# Single substitutions in a nanobody directed at a Cytophagales response regulator

Target sequence: MNSFHSIILVDDDPINNLINRRLITRLNISPIVEEFLEAEKAIEKLRRLDKSLNTLIFLDINMPVMNGWDFLNHYILEFSERNDKIVVLSSSIDFQDRQRASEYKCVFGFIEKPLTPEKIKSIL

Starting nanobody (VHH) sequence: QLQLVESGGGLVQAGGSMRLSCAASGTFDVKVMGWHRQAPGKQRELVAKISFNLILYDDSVKGRFTISRDNTKNTVYLQMNSLKVEDTAVYYCAAVARGGGWKLYWGQGTQVTVSS

The two are predicted to dock like this:
Amino acid sequence: MNSFHSIILVDDDPINNLINRRLITRLNISPIVEEFLEAEKAIEKLRRLDKSLNTLIFLDINMPVMNGWDFLNHYILEFSERNDKIVVLSSSIDFQDRQRASEYKCVFGFIEKPLTPEKIKSIL
Amino acid sequence: QLQLVESGGGLVQAGGSMRLSCAASGTFDVKVMGWHRQAPGKQRELVAKISFNLILYDDSVKGRFTISRDNTKNTVYLQMNSLKVEDTAVYYCAAVARGGGWKLYWGQGTQVTVSS
């Protein structure tokens, strides 16, 4: 069983966050699961979290104001000393999105929605 | 490849003002620029950052510092007003730009010293 200090879900759709929280809780990867409807709120959380405490972040790409790509660029600027694992979630098998995600060293994985236990286990 | 050239800095009395600037050399796509600072004996911390549609300040500088960017020159500025002794630090320009992937680039740092 892999464990992290916390799991962070970043998605502007509260239904997606609810479904994914239930799924992730059943996998028992971490005792802490936090949901954020806005990418900037997730950034604020990471700013306050001790950098020695690693997180697993499921990051939706399509969000208003600060999208997933914006999140990644801001993460690199502010959190280069953290060792979090970021998994990008996309609603489509888009070669361009997968290629773009691969240009980010902080991106640990890329998963096409919906999130499933098999998809999560395949990247851990 | 990408170089960040900082200017400004130096000694200033408390209550004074100072302006830092940082130019990114080249024609690379620069997504986010910002300033970090490292006070003696402390870890480097974010001061302010700016992207296409987002500006953020650390709480300790809100209302006193202003970040701005000239995208035509890939230059970021930090106007520092009402300076306090605790603002004393080495200030580093930072930028996220493409160079074999999206990478963080740092300037050389410039000392800002605020005397009482």

The target came from a Cytophagales response regulator containing CheY-like receiver, AAA-type ATPase and DNA-binding domains. The site was largely helical and centred on target residues Asn73, His74, Ile76, Leu77 and Glu78. Around these, target Arg47, Val65 and Met66 met the binder's CDR2, while target Glu103 and Tyr104 met its CDR3.

All structures and effects on binding were computational predictions, not measurements. Residues were numbered sequentially along each chain, without an antibody numbering scheme. Each round made one change to the parent sequence, meaning the highest-ranked binder up to that point.

## Round 1: R98F

The predicted effect of R98F was positive. In CDR3, Arg98 had formed a salt bridge with target Glu103, whereas phenylalanine packed against that residue. An exposed ion pair often yields little net energy, so a ring resting on the glutamate's carbon chain may have been worth more. R98F entered the parent sequence.

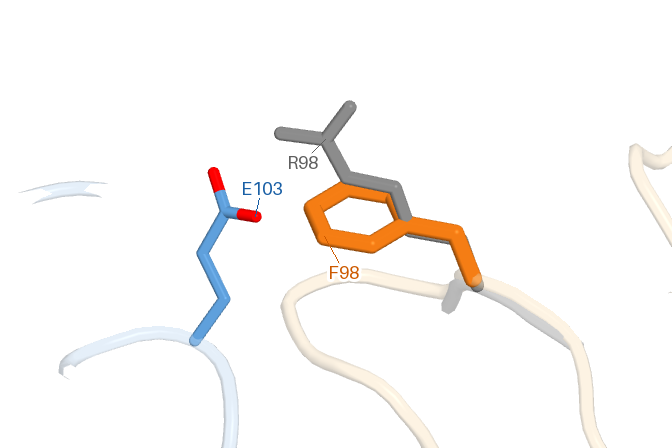
R98F beside target Glu103, with the old side chain in gray, the new one in orange and the target in blue. These views use one predicted model apiece and draw its polar contacts as dashes; the text follows the consensus of the predictions, so the two can differ.

## Round 2: G34E

G34E ranked far lower than the parent sequence. Gly34 of CDR1 had only grazed target Leu77, and the variant could not be placed on the target with confidence. Glycine has no side chain, and its position probably left too little room for glutamate.

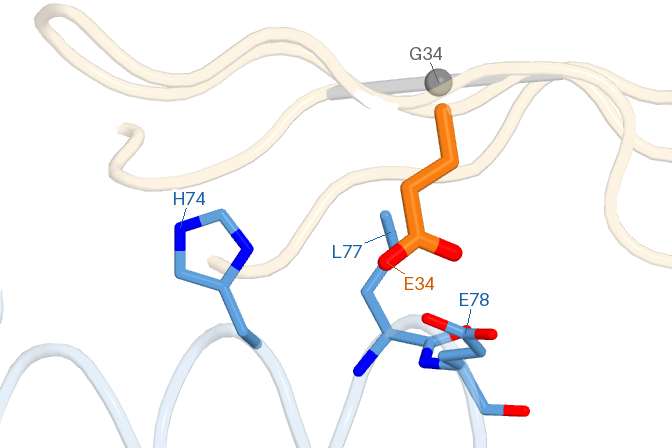
G34E superposed on the parent pose, with target His74, Leu77 and Glu78.

## Round 3: L104K

L104K was predicted to destabilize the complex severely. Leu104 of CDR3 had rested against target Leu77, and no reliable binding mode emerged with lysine. A charged amine was presumably a poor substitute in a contact between two leucines.

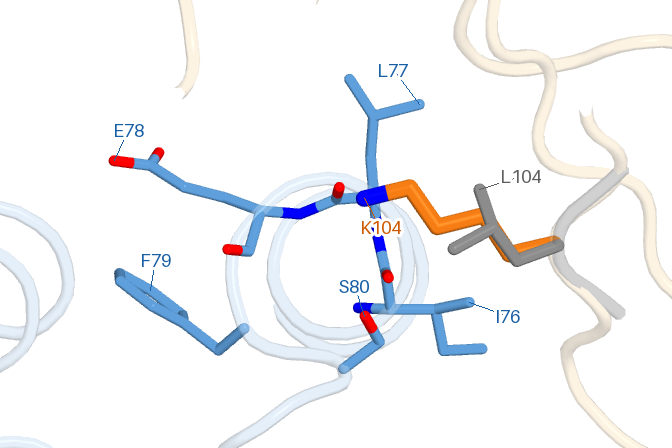
L104K overlaid on the parent pose, with target Ile76, Leu77, Glu78, Phe79 and Ser80.

## Round 4: F98L

F98L had a negative predicted effect. Where the CDR3 phenylalanine had lain against target Glu103, leucine scarcely reached it. Hydrophobicity alone thus seemed insufficient, and the ring's length or flat face probably mattered.

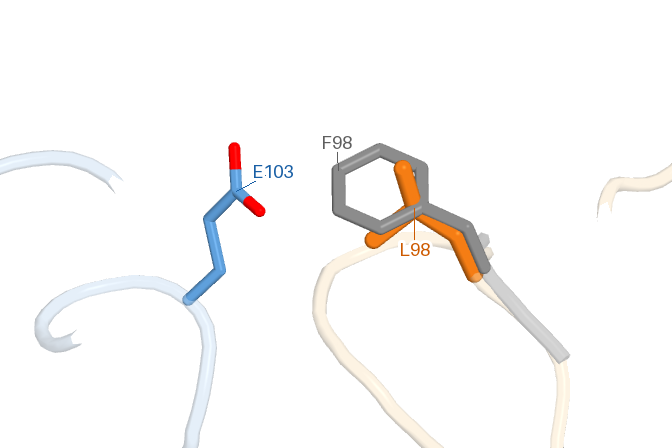
F98L next to target Glu103.

## Round 5: W102N

With W102N, the predicted effect was strongly negative. Trp102 of CDR3 had packed against target Glu103 and Tyr104, making a backbone-to-backbone hydrogen bond with the former and another hydrogen bond with the latter. The variant had no dependable pose, perhaps because a small polar amide could not replace the broad indole surface.

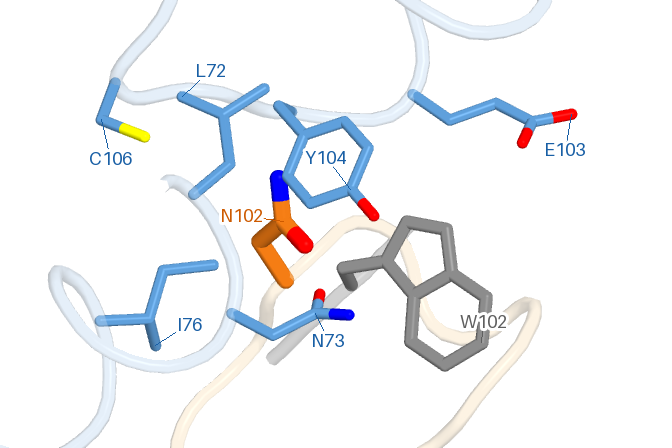
W102N placed on the parent pose, with target residues including Asn73, Ile76, Glu103 and Tyr104.

## Round 6: V32Q

The V32Q variant ranked much lower. Val32 of CDR1 had nestled against target Asn73, His74 and Leu77, and with glutamine the binder's placement became uncertain. The longer, polar side chain likely did not fit this close approach to the helix.

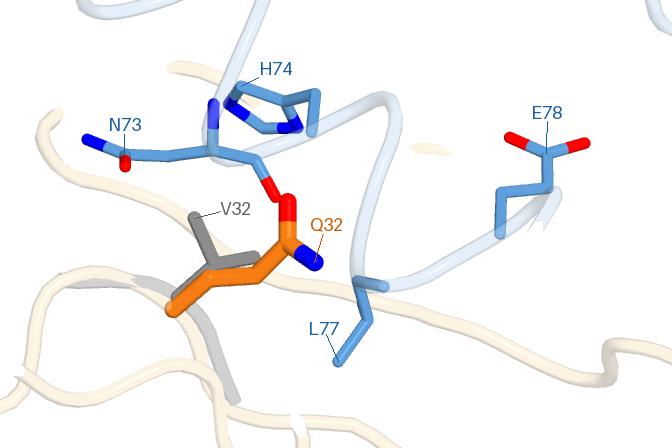
V32Q superposed on the parent pose, with target Asn73, His74, Leu77 and Glu78.

## Round 7: N53G

N53G was predicted to destabilize the complex. In the parent sequence, Asn53 of CDR2 hydrogen-bonded to target Asp70 and to the backbone of target Val65. Glycine kept no consistent contact, and the binder's framework His36 also lost its packing against target Leu77. Removing the side chain probably left this patch uncovered and may have loosened the loop.

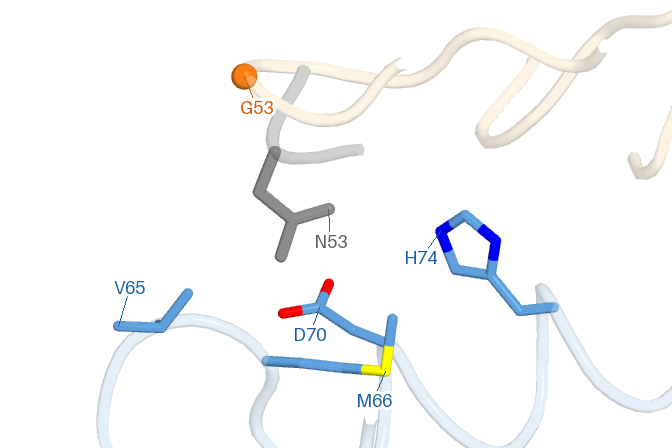
N53G near target Val65, Met66, Asp70 and His74.

## Round 8: N53V

N53V was predicted to stabilize the complex. Valine gave up both hydrogen bonds of Asn53 and packed against target Asp70. Elsewhere, binder Ser51 gained packing with target His74, binder Asp58 formed a salt bridge with target Arg47, and binder Lys49 no longer sat near the like charge of that arginine. Together with the glycine result, this suggested that occupying the space mattered more than the hydrogen bonds. N53V was carried forward alongside R98F.

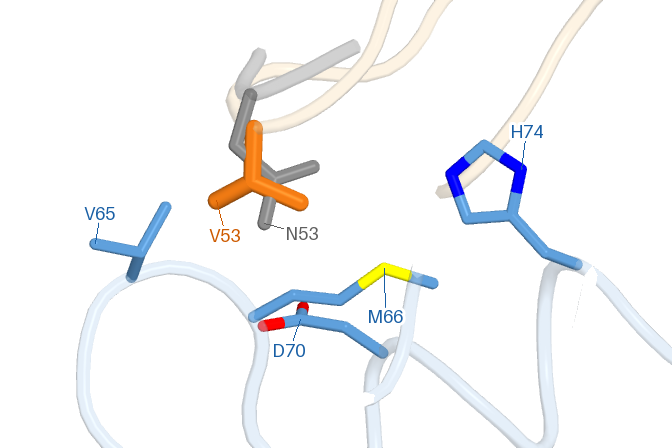
N53V with target Val65, Met66, Asp70 and His74.

## Round 9: L54D

L54D ranked lower than the parent sequence. Leu54 of CDR2 had contacted target Glu40, Met66 and His74. Aspartate retained only the Met66 packing and brought a negative charge close to Glu40, making repulsion a plausible cause. Target Arg47 also lost its salt bridge with binder Asp58 and again lay near binder Lys49.

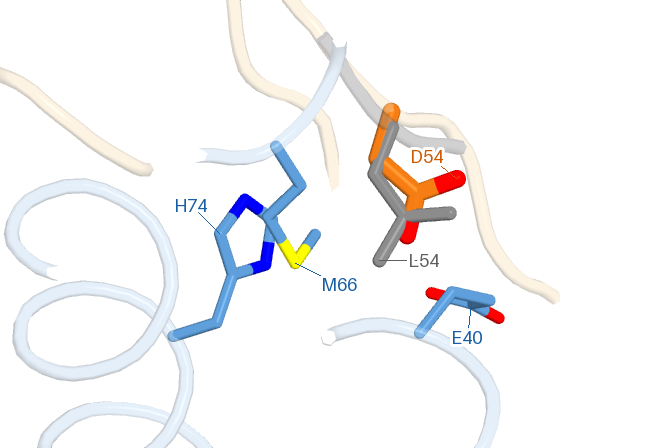
L54D among target Glu40, Met66 and His74.

## Round 10: Y57R

The predicted effect of Y57R was negative. Tyr57 of CDR2 had merely brushed target Arg47, and arginine made no persistent contact, so direct interactions explained little. The cost may have been indirect: binder His36 and Asp58 lost their respective contacts with target Leu77 and Arg47, and binder Lys49 came close to Arg47.

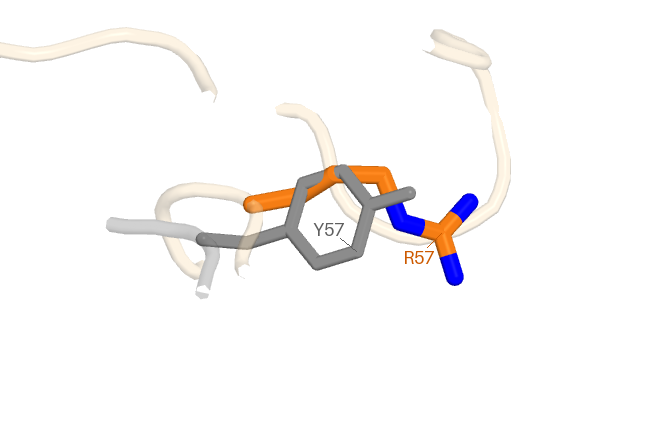
Y57R, with no target residue near enough to be drawn.

## Round 11: W102I

W102I lowered the ranking. Isoleucine preserved the backbone hydrogen bond to target Glu103 and the packing against target Tyr104, but no longer packed against Glu103. The penalty was milder than that of asparagine, consistent with a CDR3 position that rewarded a large nonpolar surface.

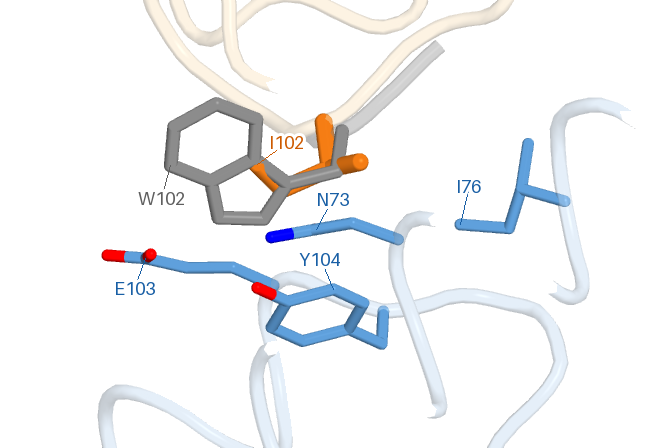
W102I with target Asn73, Ile76, Glu103 and Tyr104.

## Round 12: G34F

A large destabilization was predicted for G34F. The glancing contact of Gly34 with target Leu77 gave way to a complex that could not be modelled confidently. Since an acidic and an aromatic residue fared alike at this CDR1 position, lack of space was the simplest explanation.

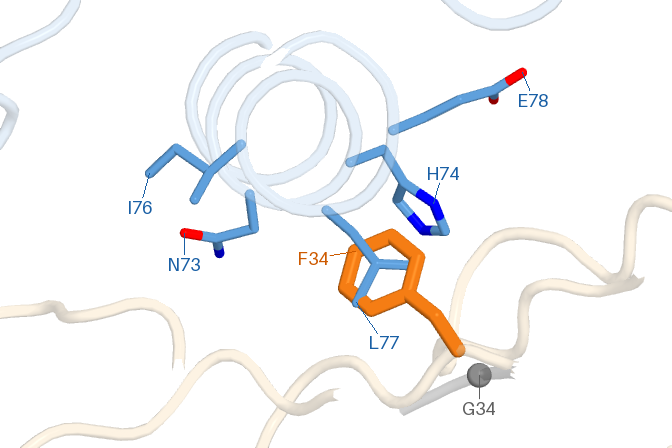
G34F overlaid on the parent pose, with target Asn73, His74, Ile76, Leu77 and Glu78.

## Round 13: V32I

V32I had a negative predicted effect. Isoleucine touched the same target residues as valine: Asn73, His74 and Leu77. However, binder Ser51 and Leu54 lost packing against target His74 and Met66, respectively, and binder Lys49 approached target Arg47. One extra carbon may have nudged the neighbouring CDR2, in keeping with the tight fit inferred from glutamine.

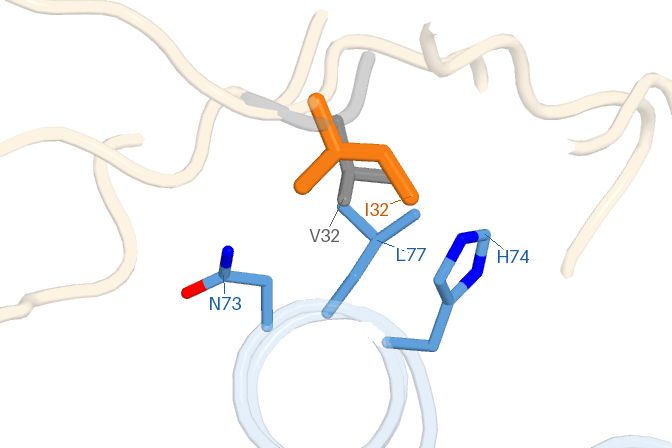
V32I against target Asn73, His74 and Leu77.

## Round 14: L56Y

L56Y ranked higher than the parent sequence. Leu56 of CDR2 had packed against target Arg47, and tyrosine kept that contact while adding a hydrogen bond to it. A ring bearing a hydroxyl suits arginine's flat, polar end, which probably accounted for the gain. Arg47 lost its salt bridge with binder Asp58 and again lay near binder Lys49, so these two shifts, also seen in lower-ranked variants, did not by themselves decide the outcome. L56Y joined R98F/N53V in the parent sequence.

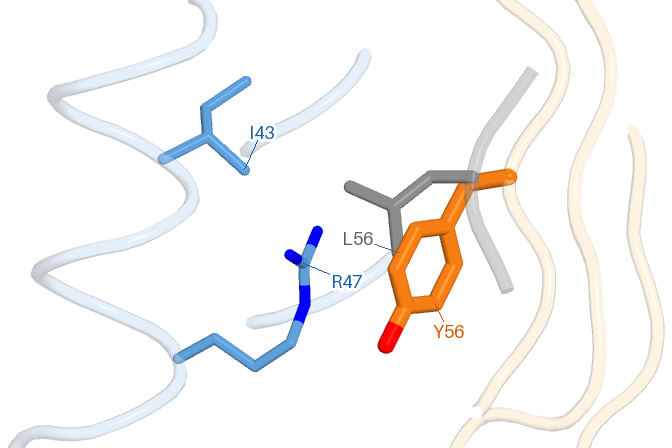
L56Y beside target Ile43 and Arg47.

## Round 15: A94Y

For A94Y, the predicted effect was strongly negative. Ala94, at the base of CDR3, had made only marginal contact with target Leu77, and the variant yielded no trustworthy pose. Tyrosine probably crowded the space occupied by that leucine.

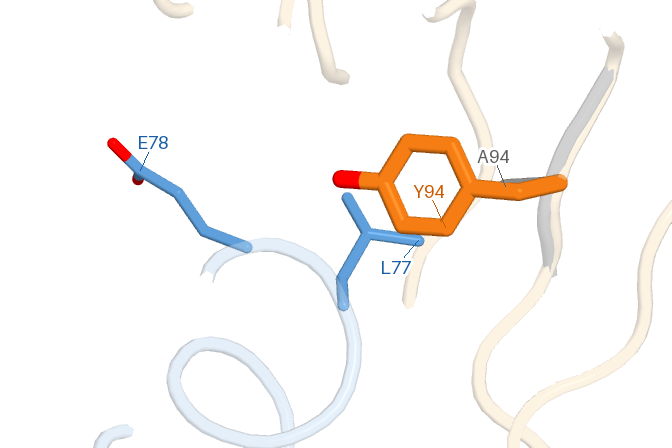
A94Y placed on the parent pose, with target Leu77 and Glu78.

## Round 16: V96H

V96H was predicted to destabilize the complex greatly. Val96 of CDR3 had fitted against target Asn73, Ile76 and Leu77, whereas histidine left the binding mode unresolved. Its larger, more polar ring was likely ill suited to this mostly aliphatic patch.

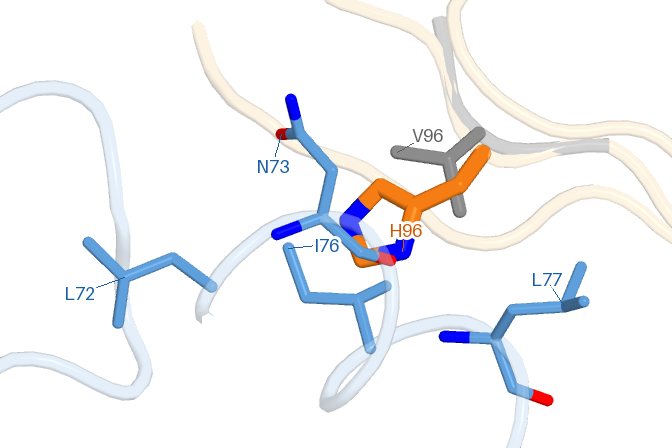
V96H superposed on the parent pose, with target Leu72, Asn73, Ile76 and Leu77.

## Round 17: L54T

The predicted effect of L54T was about neutral. In this parent sequence, Leu54 of CDR2 packed against target Glu40 and His74. Threonine instead hydrogen-bonded to Glu40 and packed against target Met66, apparently an even exchange. This suggested that aspartate had suffered more from its charge than from polarity as such. The parent sequence kept leucine.

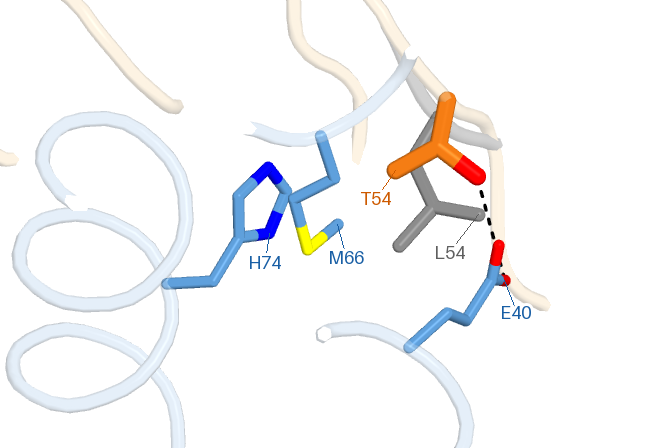
L54T among target Glu40, Met66 and His74.

## The N53V/L56Y/R98F design

The best design overall carried N53V/L56Y/R98F. It ranked far higher than the starting nanobody, and its interface was predicted with confidence.

Final sequence: QLQLVESGGGLVQAGGSMRLSCAASGTFDVKVMGWHRQAPGKQRELVAKISFVLIYYDDSVKGRFTISRDNTKNTVYLQMNSLKVEDTAVYYCAAVAFGGGWKLYWGQGTQVTVSS

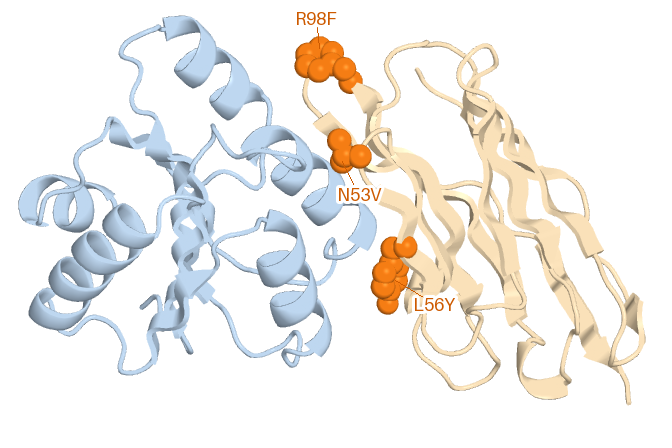
The whole final complex, with the target in pale blue, the binder in pale orange and the side chains of N53V/L56Y/R98F as orange spheres.

## What the predictions favored

The modelled interface was organized around target Leu77 and its helix. Binder Val32, His36, Lys49, Val96 and Leu104 all packed against that leucine. The predictions favored compact or aliphatic residues here: valine at 32 and 96, leucine at 104, glycine at 34 and alanine at 94. Binder Lys49 and Ser51 also hydrogen-bonded to target His74, and Lys49 paired with target Glu78, although neither position was varied.

The gains came around this core, from uncharged side chains lying against charged target residues. Binder Val53 covered Asp70, Tyr56 packed and hydrogen-bonded with Arg47, and Phe98 rested on Glu103. Tryptophan was preferred at binder position 102, where it spanned target Glu103 and Tyr104, while position 54 accepted either leucine or threonine.

The predictions argued most strongly against added bulk or polarity around target Leu77 and against a small polar residue at binder position 102. Lesser penalties in the binder came from an acid at 54 near target Glu40, glycine at 53, arginine at 57, isoleucine at 32, and aliphatic replacements for the rings at 98 and 102.